The target is the HicB-like antitoxin of toxin-antitoxin system domain-containing protein from Burkholderia ambifaria.

Target sequence: MSTIMEFPIAIHKDDGSVYGVTVPDIPGVHSWGETIEDAIKNTGVAIASHVKTLIDLGEDAGFTCSTIEELAGKPDYAGAVWALVKVDIPVSRMTGNLKS

Starting nanobody, numbered sequentially like the target: EVQLVESGGGLVQPGGSLRLSCAASGRTSSIIYQGWFRQAPGQEREFVALIDLDGSRTDYSDSAKGRFTISRDNAKNTVYLQMNSLKPEDTGVYFCAARSLNRPFKFYWGQGTQVTVSS

The two are predicted to dock like this:
């Protein structure tokens, strides 16, 4: 059983390079692509792989999904292009985050 | 900061091979991926190869696939580009690049090493 979470991703490119991607809510995750479409796709794969690794290690980690508006104002992200990436997260991974 | 130093460039005949090295120093623990780009005179710098430092992913440009191999020596903080079956079109300055968590939106760049493939 899983739930869909949407992570904001920051896409950026130096002149003469590839599109790099930062995932602000999961600092250990990064990716790149030669096109914006590839960068987005590859980042979805990278997030899913990271989550699987945490589950395989028996670790719980809560995810906070920030808004693009909150993040885009930060100096470190100046000039980024933003997208949202949907990732399936197993429900057992999120049990600690379901309180009201 | 991160410093990158390339070596191994030179003159080679078509069909030949070269191995480029890129040694990283400074705040190397924050590096998340490294690789190679190249620039011919009058051209934009173009992607050649990238490797994730956890070893999970490598990418190559279409022109590099099947001929070039990127690899990493974890102990030396060094990334290599093995270039086989070189063509005159591979001529250019080859730059090492690294992406760091401390500066997520800009690559660090080396000074470049010249590769010339000429008959």
């Amino acid at each position: 059983m899983s739930t869909i979470m949407e992570f904001p991703i920051a896409i950026h490119k130096d002149d003469g390079s590839v599109y790099g991607v930062t995932v602000p809510d999961i600092p250990g995750v990064h990716s790149w692509g030669e096109t914006i479409e590839d960068a987005i796709k590859n980042t979805g794969v990278a997030i899913a792989s990271h989550v699987k690794t945490l589950i395989d290690l028996g670790e719980d980690a809560g995810f906070t999904c920030s808004t693009i508006e909150e993040l885009a104002g930060k100096p470190d992200y100046a000039g980024a292009v933003w997208a949202l990436v949907k990732v399936d997260i197993p429900v057992s991974r999120m049990t600690g985050n379901l309180k009201s | 900061e991160v410093q990158l130093v390339e070596s191994g460039g030179g003159l080679v005949q078509p069909g030949g091979s070269l191995r480029l090295s890129c040694a990283a120093s400074g705040r190397t623990s924050s590096i998340i991926y490294q690789g190679w780009f190249r620039q011919a005179p009058g051209q934009e710098r173009e992607f050649v190869a990238l490797i994730d430092l956890d070893g999970s992913r490598t990418d190559y440009s279409d022109s590099a696939k099947g001929r070039f191999t990127i690899s990493r020596d974890n102990a030396k903080n060094t990334v290599y580009l093995q270039m086989n079956s070189l063509k005159p079109e591979d001529t250019g300055v080859y730059f090492c690049a690294a992406r760091s968590l401390n500066r997520p939106f800009k690559f660090y760049w080396g000074q470049g090493t010249q590769v010339t493939v000429s008959s």

All structures and binding changes here come from a prediction model's assessment of each variant's interface, not from measurement.

## Candidate 1

Y33A in CDR1 and R99K and F107S in CDR3 are applied to the starting nanobody, the initial reference. Y33 rests against target W32 and R99 against target H12, while F107 covers target D14, S17 and V18 and hydrogen-bonds to D14 through its backbone. The combination is predicted to weaken binding greatly, and the model cannot place it reliably. Losing two aromatic side chains is a plausible cause, though none of the substitutions is isolated.

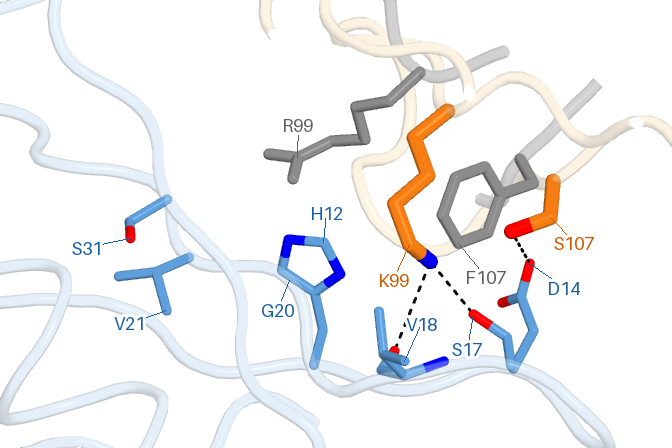
R99K and F107S near target H12, D14, S17 and V18, with old side chains gray, new ones orange and target residues blue. Dashes in these pictures mark polar contacts in a single prediction; the text goes by what most predictions agree on, which may be fewer bonds.

## Candidate 2

I32L and Y33F change CDR1, where I32 touches target H30 and Y33 target W32. F105L changes a CDR3 residue lying against target H12, Y77 and A80. This candidate is predicted to bind more tightly and becomes the reference.

L32 now also reaches target G28, and F33 spans target H30 and W32. L105 keeps its predecessor's partners and takes over a backbone hydrogen bond to H12 from binder P104, which bonds to target T22 instead. Binder R99 and L101 gain contact with target G20 and P27, respectively. The nonpolar replacements may fit more closely, but they share the credit.

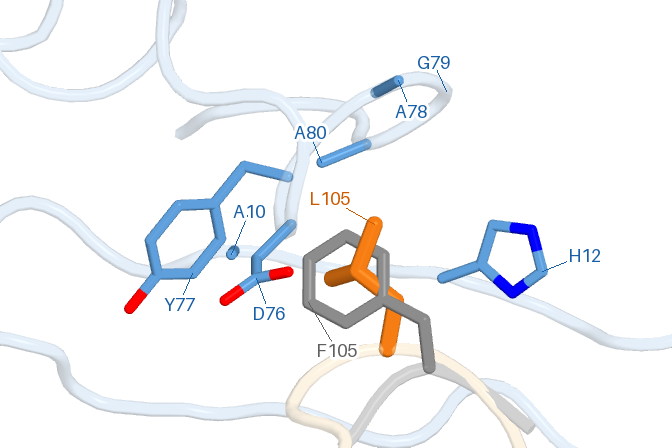
F105L beside target H12, Y77 and A80.

## Candidate 3

L105Y puts an aromatic ring in place of the leucine touching target H12, Y77 and A80. It is predicted to be very harmful. Y105 reaches target A10 and D76 but leaves A80, and the links from binder L101 to target P27 and binder P104 to target T22 disappear. The larger side chain probably displaces CDR3.

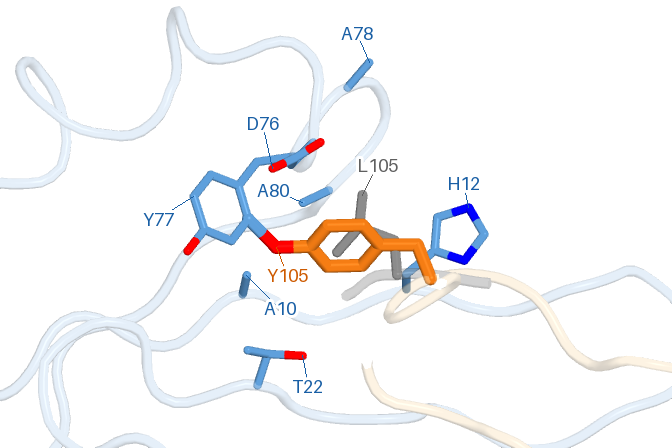
L105Y among target A10, H12, D76, Y77 and A80.

## Candidate 4

D59L replaces a CDR2 aspartate that touches and hydrogen-bonds to target W32, and F107M replaces the ring over target D14, S17 and V18. Together they are predicted to weaken binding sharply, leaving no dependable complex. Leucine cannot supply the side-chain hydrogen bond, and methionine lacks a flat face, so either could contribute.

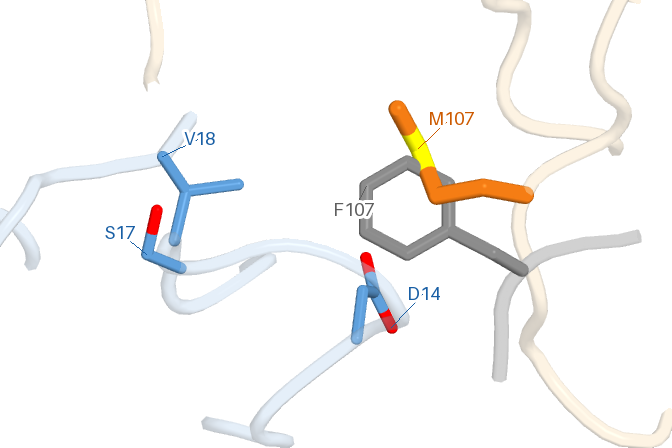
F107M next to target D14, S17 and V18.

## Candidate 5

L32N exchanges the CDR1 leucine against target G28 and H30 for a polar amide. The candidate is predicted to bind far more weakly, and its placement is uncertain. As a single substitution, it suggests that this patch needs nonpolar packing.

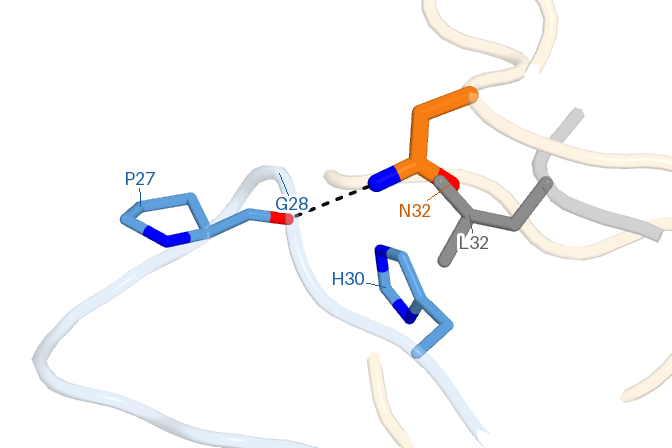
L32N near target P27, G28 and H30.

## Candidate 6

L32Y enlarges the residue touching target G28 and H30, while D59H replaces the hydrogen-bond partner of target W32. The pair is predicted to be strongly harmful, and no trustworthy binding mode emerges. Both rings may be too bulky for these sites, though their effects cannot be separated.

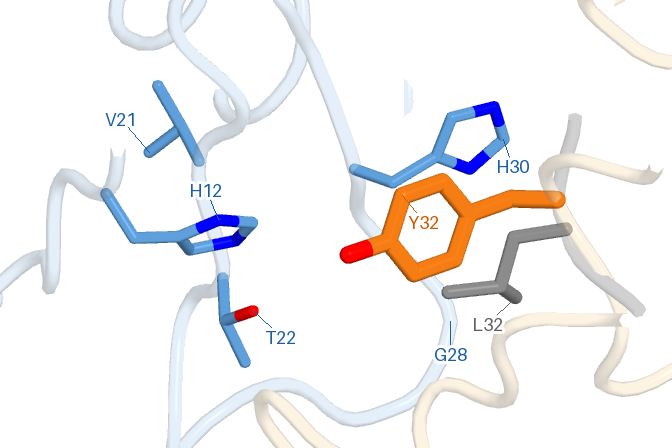
L32Y near target T22, G28 and H30.

## Candidate 7

The substitutions are L32K, F33W and R99S. In the reference, L32 meets target G28 and H30, F33 meets target H30 and W32, and R99 meets target G20. Binding is predicted to weaken greatly, with no settled position on the target. Added charge and bulk in CDR1 could be responsible, as could the shortened CDR3 side chain.

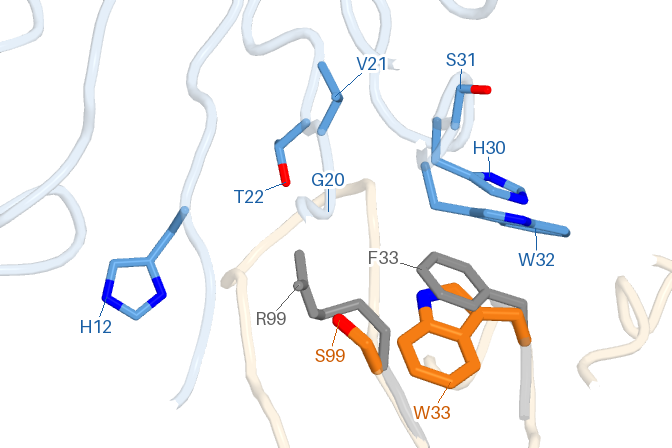
F33W and R99S near target G20, H30 and W32, with the variant laid onto the earlier design's pose.

## Candidate 8

F33I removes the ring against target H30 and W32. R57Y replaces a CDR2 arginine that lies along target W32 and hydrogen-bonds to its backbone and to target S31. This candidate is predicted to bind much more weakly and cannot be positioned with confidence. Both substitutions alter the residues around W32, and tyrosine is unlikely to reproduce arginine's several hydrogen-bond donors.

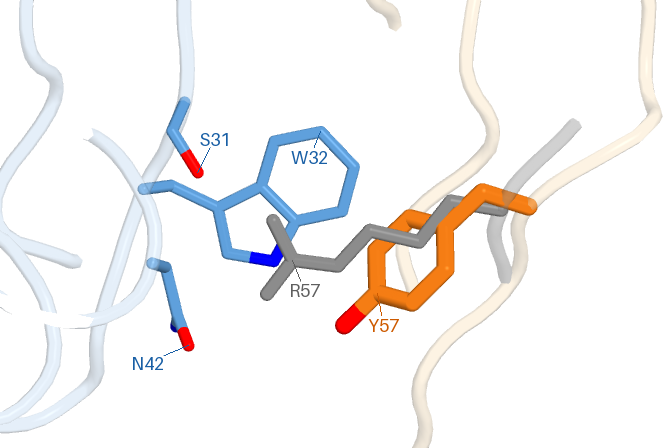
R57Y beside target S31, W32 and N42, with the variant laid onto the earlier design's pose.

## Candidate 9

L32F alters the contact with target G28 and H30, and D52N neutralizes a CDR2 aspartate hydrogen-bonded to H30. The change is predicted to be very harmful. F32 keeps H30 but loses G28, and N52 touches target W32 without bonding to H30. Binder F33 also loses H30, so the cost may come from a disturbed arrangement around that histidine.

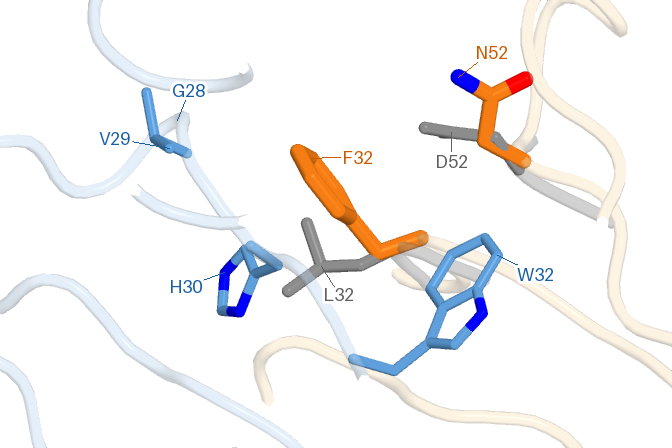
L32F and D52N around target G28, H30 and W32.

## Candidate 10

L101F, L105S and F107L all fall in CDR3. L101 touches target P27, L105 touches target H12, Y77 and A80, and F107 touches target D14, S17 and V18. The set is predicted to weaken binding severely and yields no reliable complex. Shrinking two nonpolar contacts while enlarging a third may spoil the loop's fit.

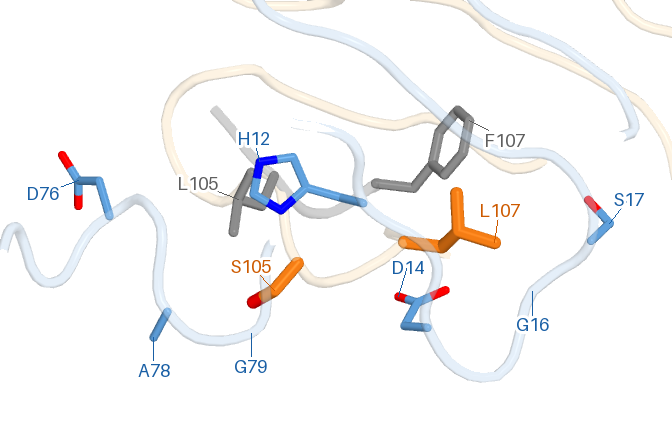
L105S and F107L near target H12, D14 and S17.

## Candidate 11

D59L is now tried alone, replacing the aspartate that hydrogen-bonds to target W32. The candidate is predicted to bind far more weakly, again without a credible placement. This substitution could therefore account for candidate 4, leaving F107M unresolved. A tryptophan is largely nonpolar, but its ring NH is a donor, and the aspartate probably serves as its acceptor.

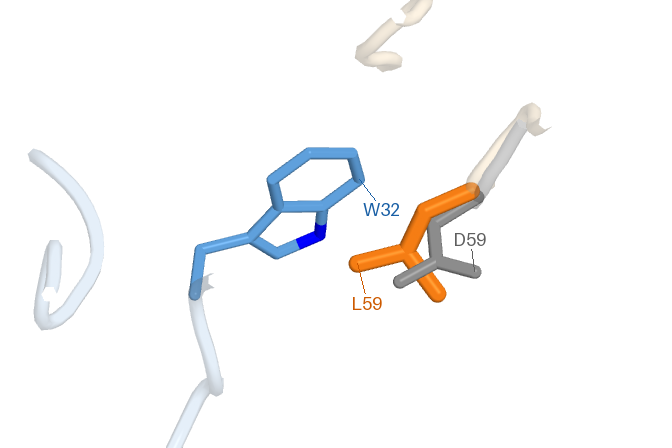
D59L beside target W32, with the variant laid onto the earlier design's pose.

## Candidate 12

L32Q, D59M and R99Q replace the residues contacting target G28 and H30, target W32, and target G20, respectively. They are predicted to be highly harmful, and the binding mode is unresolved. A polar residue at binder position 32 and a nonpolar one at 59 echo candidates 5 and 11, so little can be said of R99Q.

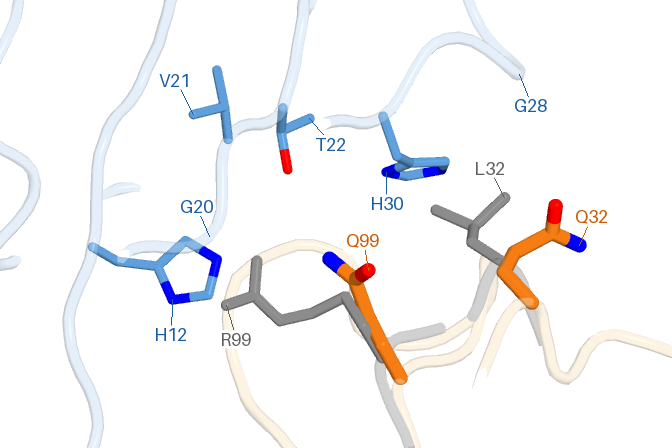
R99Q and L32Q near target G20, T22, G28 and H30.

## Candidate 13

L53A trims a CDR2 leucine that has no consistent contact with the target. It is predicted to strengthen binding, and this candidate becomes the reference. A53 also stays clear of the target, while framework W109 gains contact with target D14. The contacts do not explain the gain, which may be an indirect effect on loop shape.

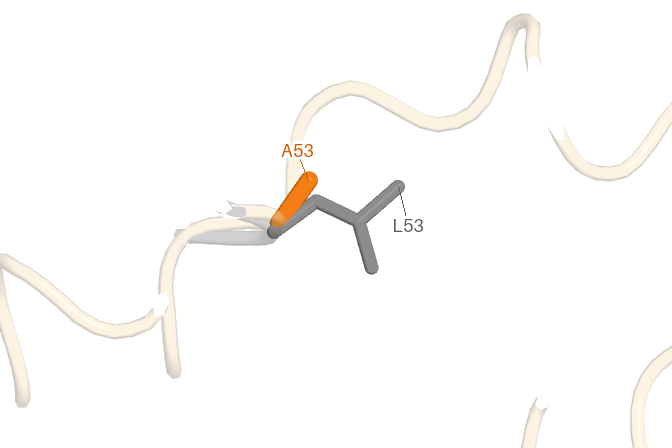
L53A, with no target residue close enough to be drawn.

## Candidate 14

L105F restores the original ring against target H12, Y77 and A80, and K106Y replaces a neighboring lysine that only grazes target H12 and D14. The pair is predicted to weaken binding greatly. F105 adds target A10 and Y106 touches H12, but binder P104 loses target D76 and Y77, and binder W109 loses D14. As in candidate 3, bulk may shift CDR3, although either ring could be responsible here.

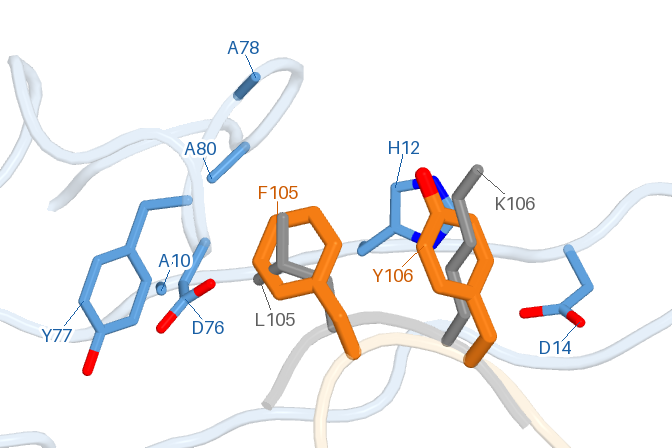
L105F and K106Y near target A10, H12, D14, Y77 and A80.

## Candidate 15

N102D changes a CDR3 residue with no lasting target contact, and K106H replaces the lysine brushing target H12 and D14. The combination is predicted to be helpful and is carried forward as the reference.

H106 lies against both target residues and hydrogen-bonds to D14, while D102 remains off the interface. Binder W109 gives up its interactions with D14, and binder L105 its backbone bond to H12. A compact polar ring seems to suit this spot, though N102D may contribute indirectly.

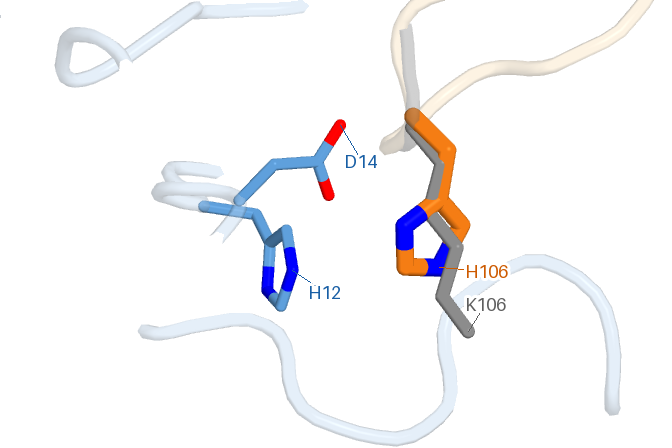
K106H beside target H12 and D14.

## Candidate 16

L50V shortens a CDR2 leucine that bridges target V18 and W32. It is predicted to be harmless, with binding about unchanged, and the reference stays. V50 keeps W32 but loses V18. Binder L101 loses target P27 and binder W109 gains a hydrogen bond to target D14, so small gains and losses may cancel.

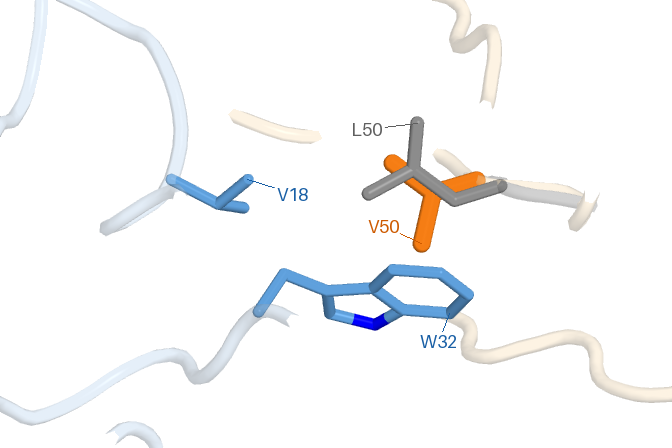
L50V near target V18 and W32.

## Candidate 17

D52T replaces the aspartate that bonds to target H30 and touches target W32. L101F and L105Y enlarge the leucines against target P27 and against target H12, Y77 and A80. The candidate is predicted to bind much more weakly.

T52 retains only W32, F101 hardly reaches P27 or H30, and Y105 trades A80 for target T22 and D76. CDR1 also loses interactions with target G28 and H30. L105Y was already unfavorable alone, so the other two need not be to blame.

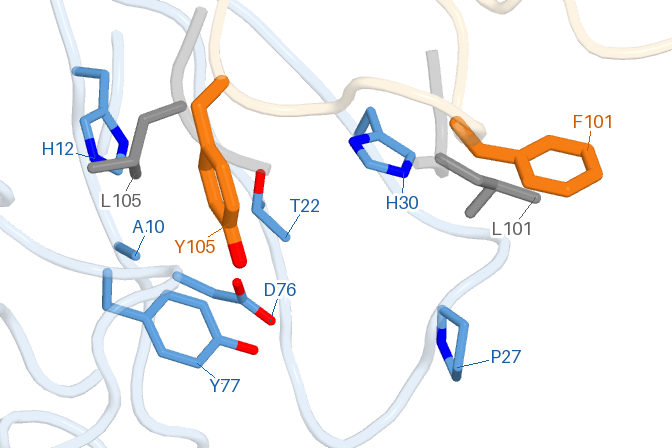
L105Y and L101F near target H12, T22, P27, H30 and Y77.

## Candidate 18

L32F replaces the leucine that touches target G28 and H30 and bonds to H30 through its backbone. L50A cuts back the contact with target V18 and W32. Together they are predicted to be very harmful, and the model finds no convincing complex. A ring at binder position 32 again accompanies a loss, but alanine could also leave a gap beside W32.

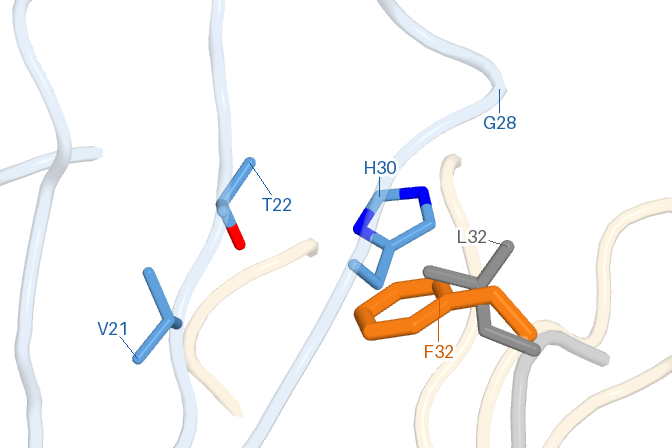
L32F near target T22, G28 and H30.

## Candidate 19

F33P, R99Y and F107I are combined. F33 contacts target H30 and W32, R99 touches target G20 and bonds to target T22, and F107 covers target D14, S17 and V18. Binding is predicted to weaken greatly.

The nanobody shifts on the target. P33 keeps both partners, and Y99 contacts target H12, H30 and W32, bonding to H12 and the backbone of target V21. I107 touches only H12, however, and framework F37 and R45 lose their links to target S17 and D15. The new contacts apparently cannot make up for the loosened hold on this target loop.

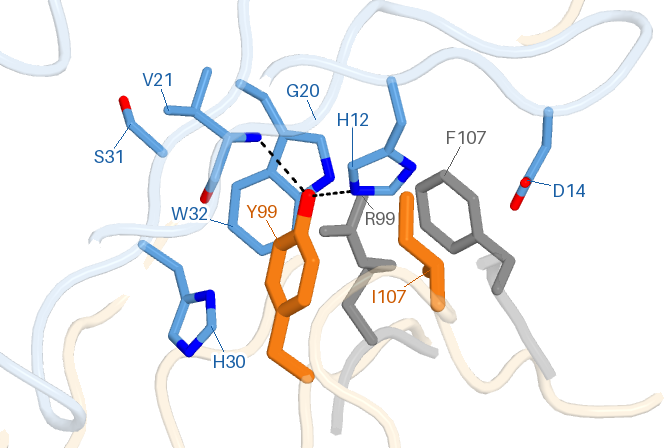
R99Y and F107I near target H12, D14, V21, H30 and W32.

## What the predictions favor

The best design is candidate 15, which carries I32L, Y33F, L53A, N102D, F105L and K106H. It is predicted to bind far more tightly than the start, with a confidently modelled interface.

Final sequence: EVQLVESGGGLVQPGGSLRLSCAASGRTSSILFQGWFRQAPGQEREFVALIDADGSRTDYSDSAKGRFTISRDNAKNTVYLQMNSLKPEDTGVYFCAARSLDRPLHFYWGQGTQVTVSS

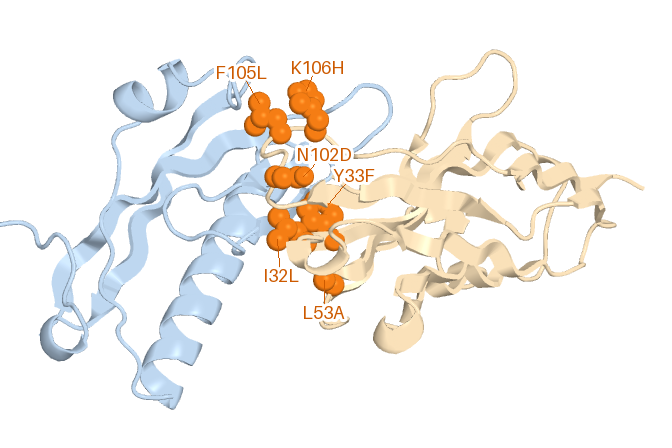
The whole final complex, with the target pale blue, the binder pale orange and side chains that differ from the start as orange spheres.

Around target H30 and W32, the predictions favor nonpolar packing together with specific hydrogen bonds. Binder position 32 suits leucine, 33 suits phenylalanine, and 50 accepts leucine or valine. Binder D52 bonds to H30, R57 to target S31 and the W32 backbone, and D59 to W32. Support is firmest for L32 and D59, each tested by a single substitution.

At target H12, Y77 and A80, leucine is preferred at binder position 105, with neighboring P104 against target T22, D76 and Y77. The target stretch from D14 to V18 is held by binder H106 and F107 and by framework F37, R45, F47 and W109. Away from the interface, alanine is favored over leucine at binder position 53 for reasons that remain unclear.

The clearest substitutions to avoid are L32N, D59L and L105Y. Other polar or aromatic residues at binder position 32, and replacements of F33, D52, R57, R99, L101 or F107, also appear in unfavorable candidates, but only in combinations. Across these predictions, new contacts tend not to help when they displace existing ones around H30 or along CDR3.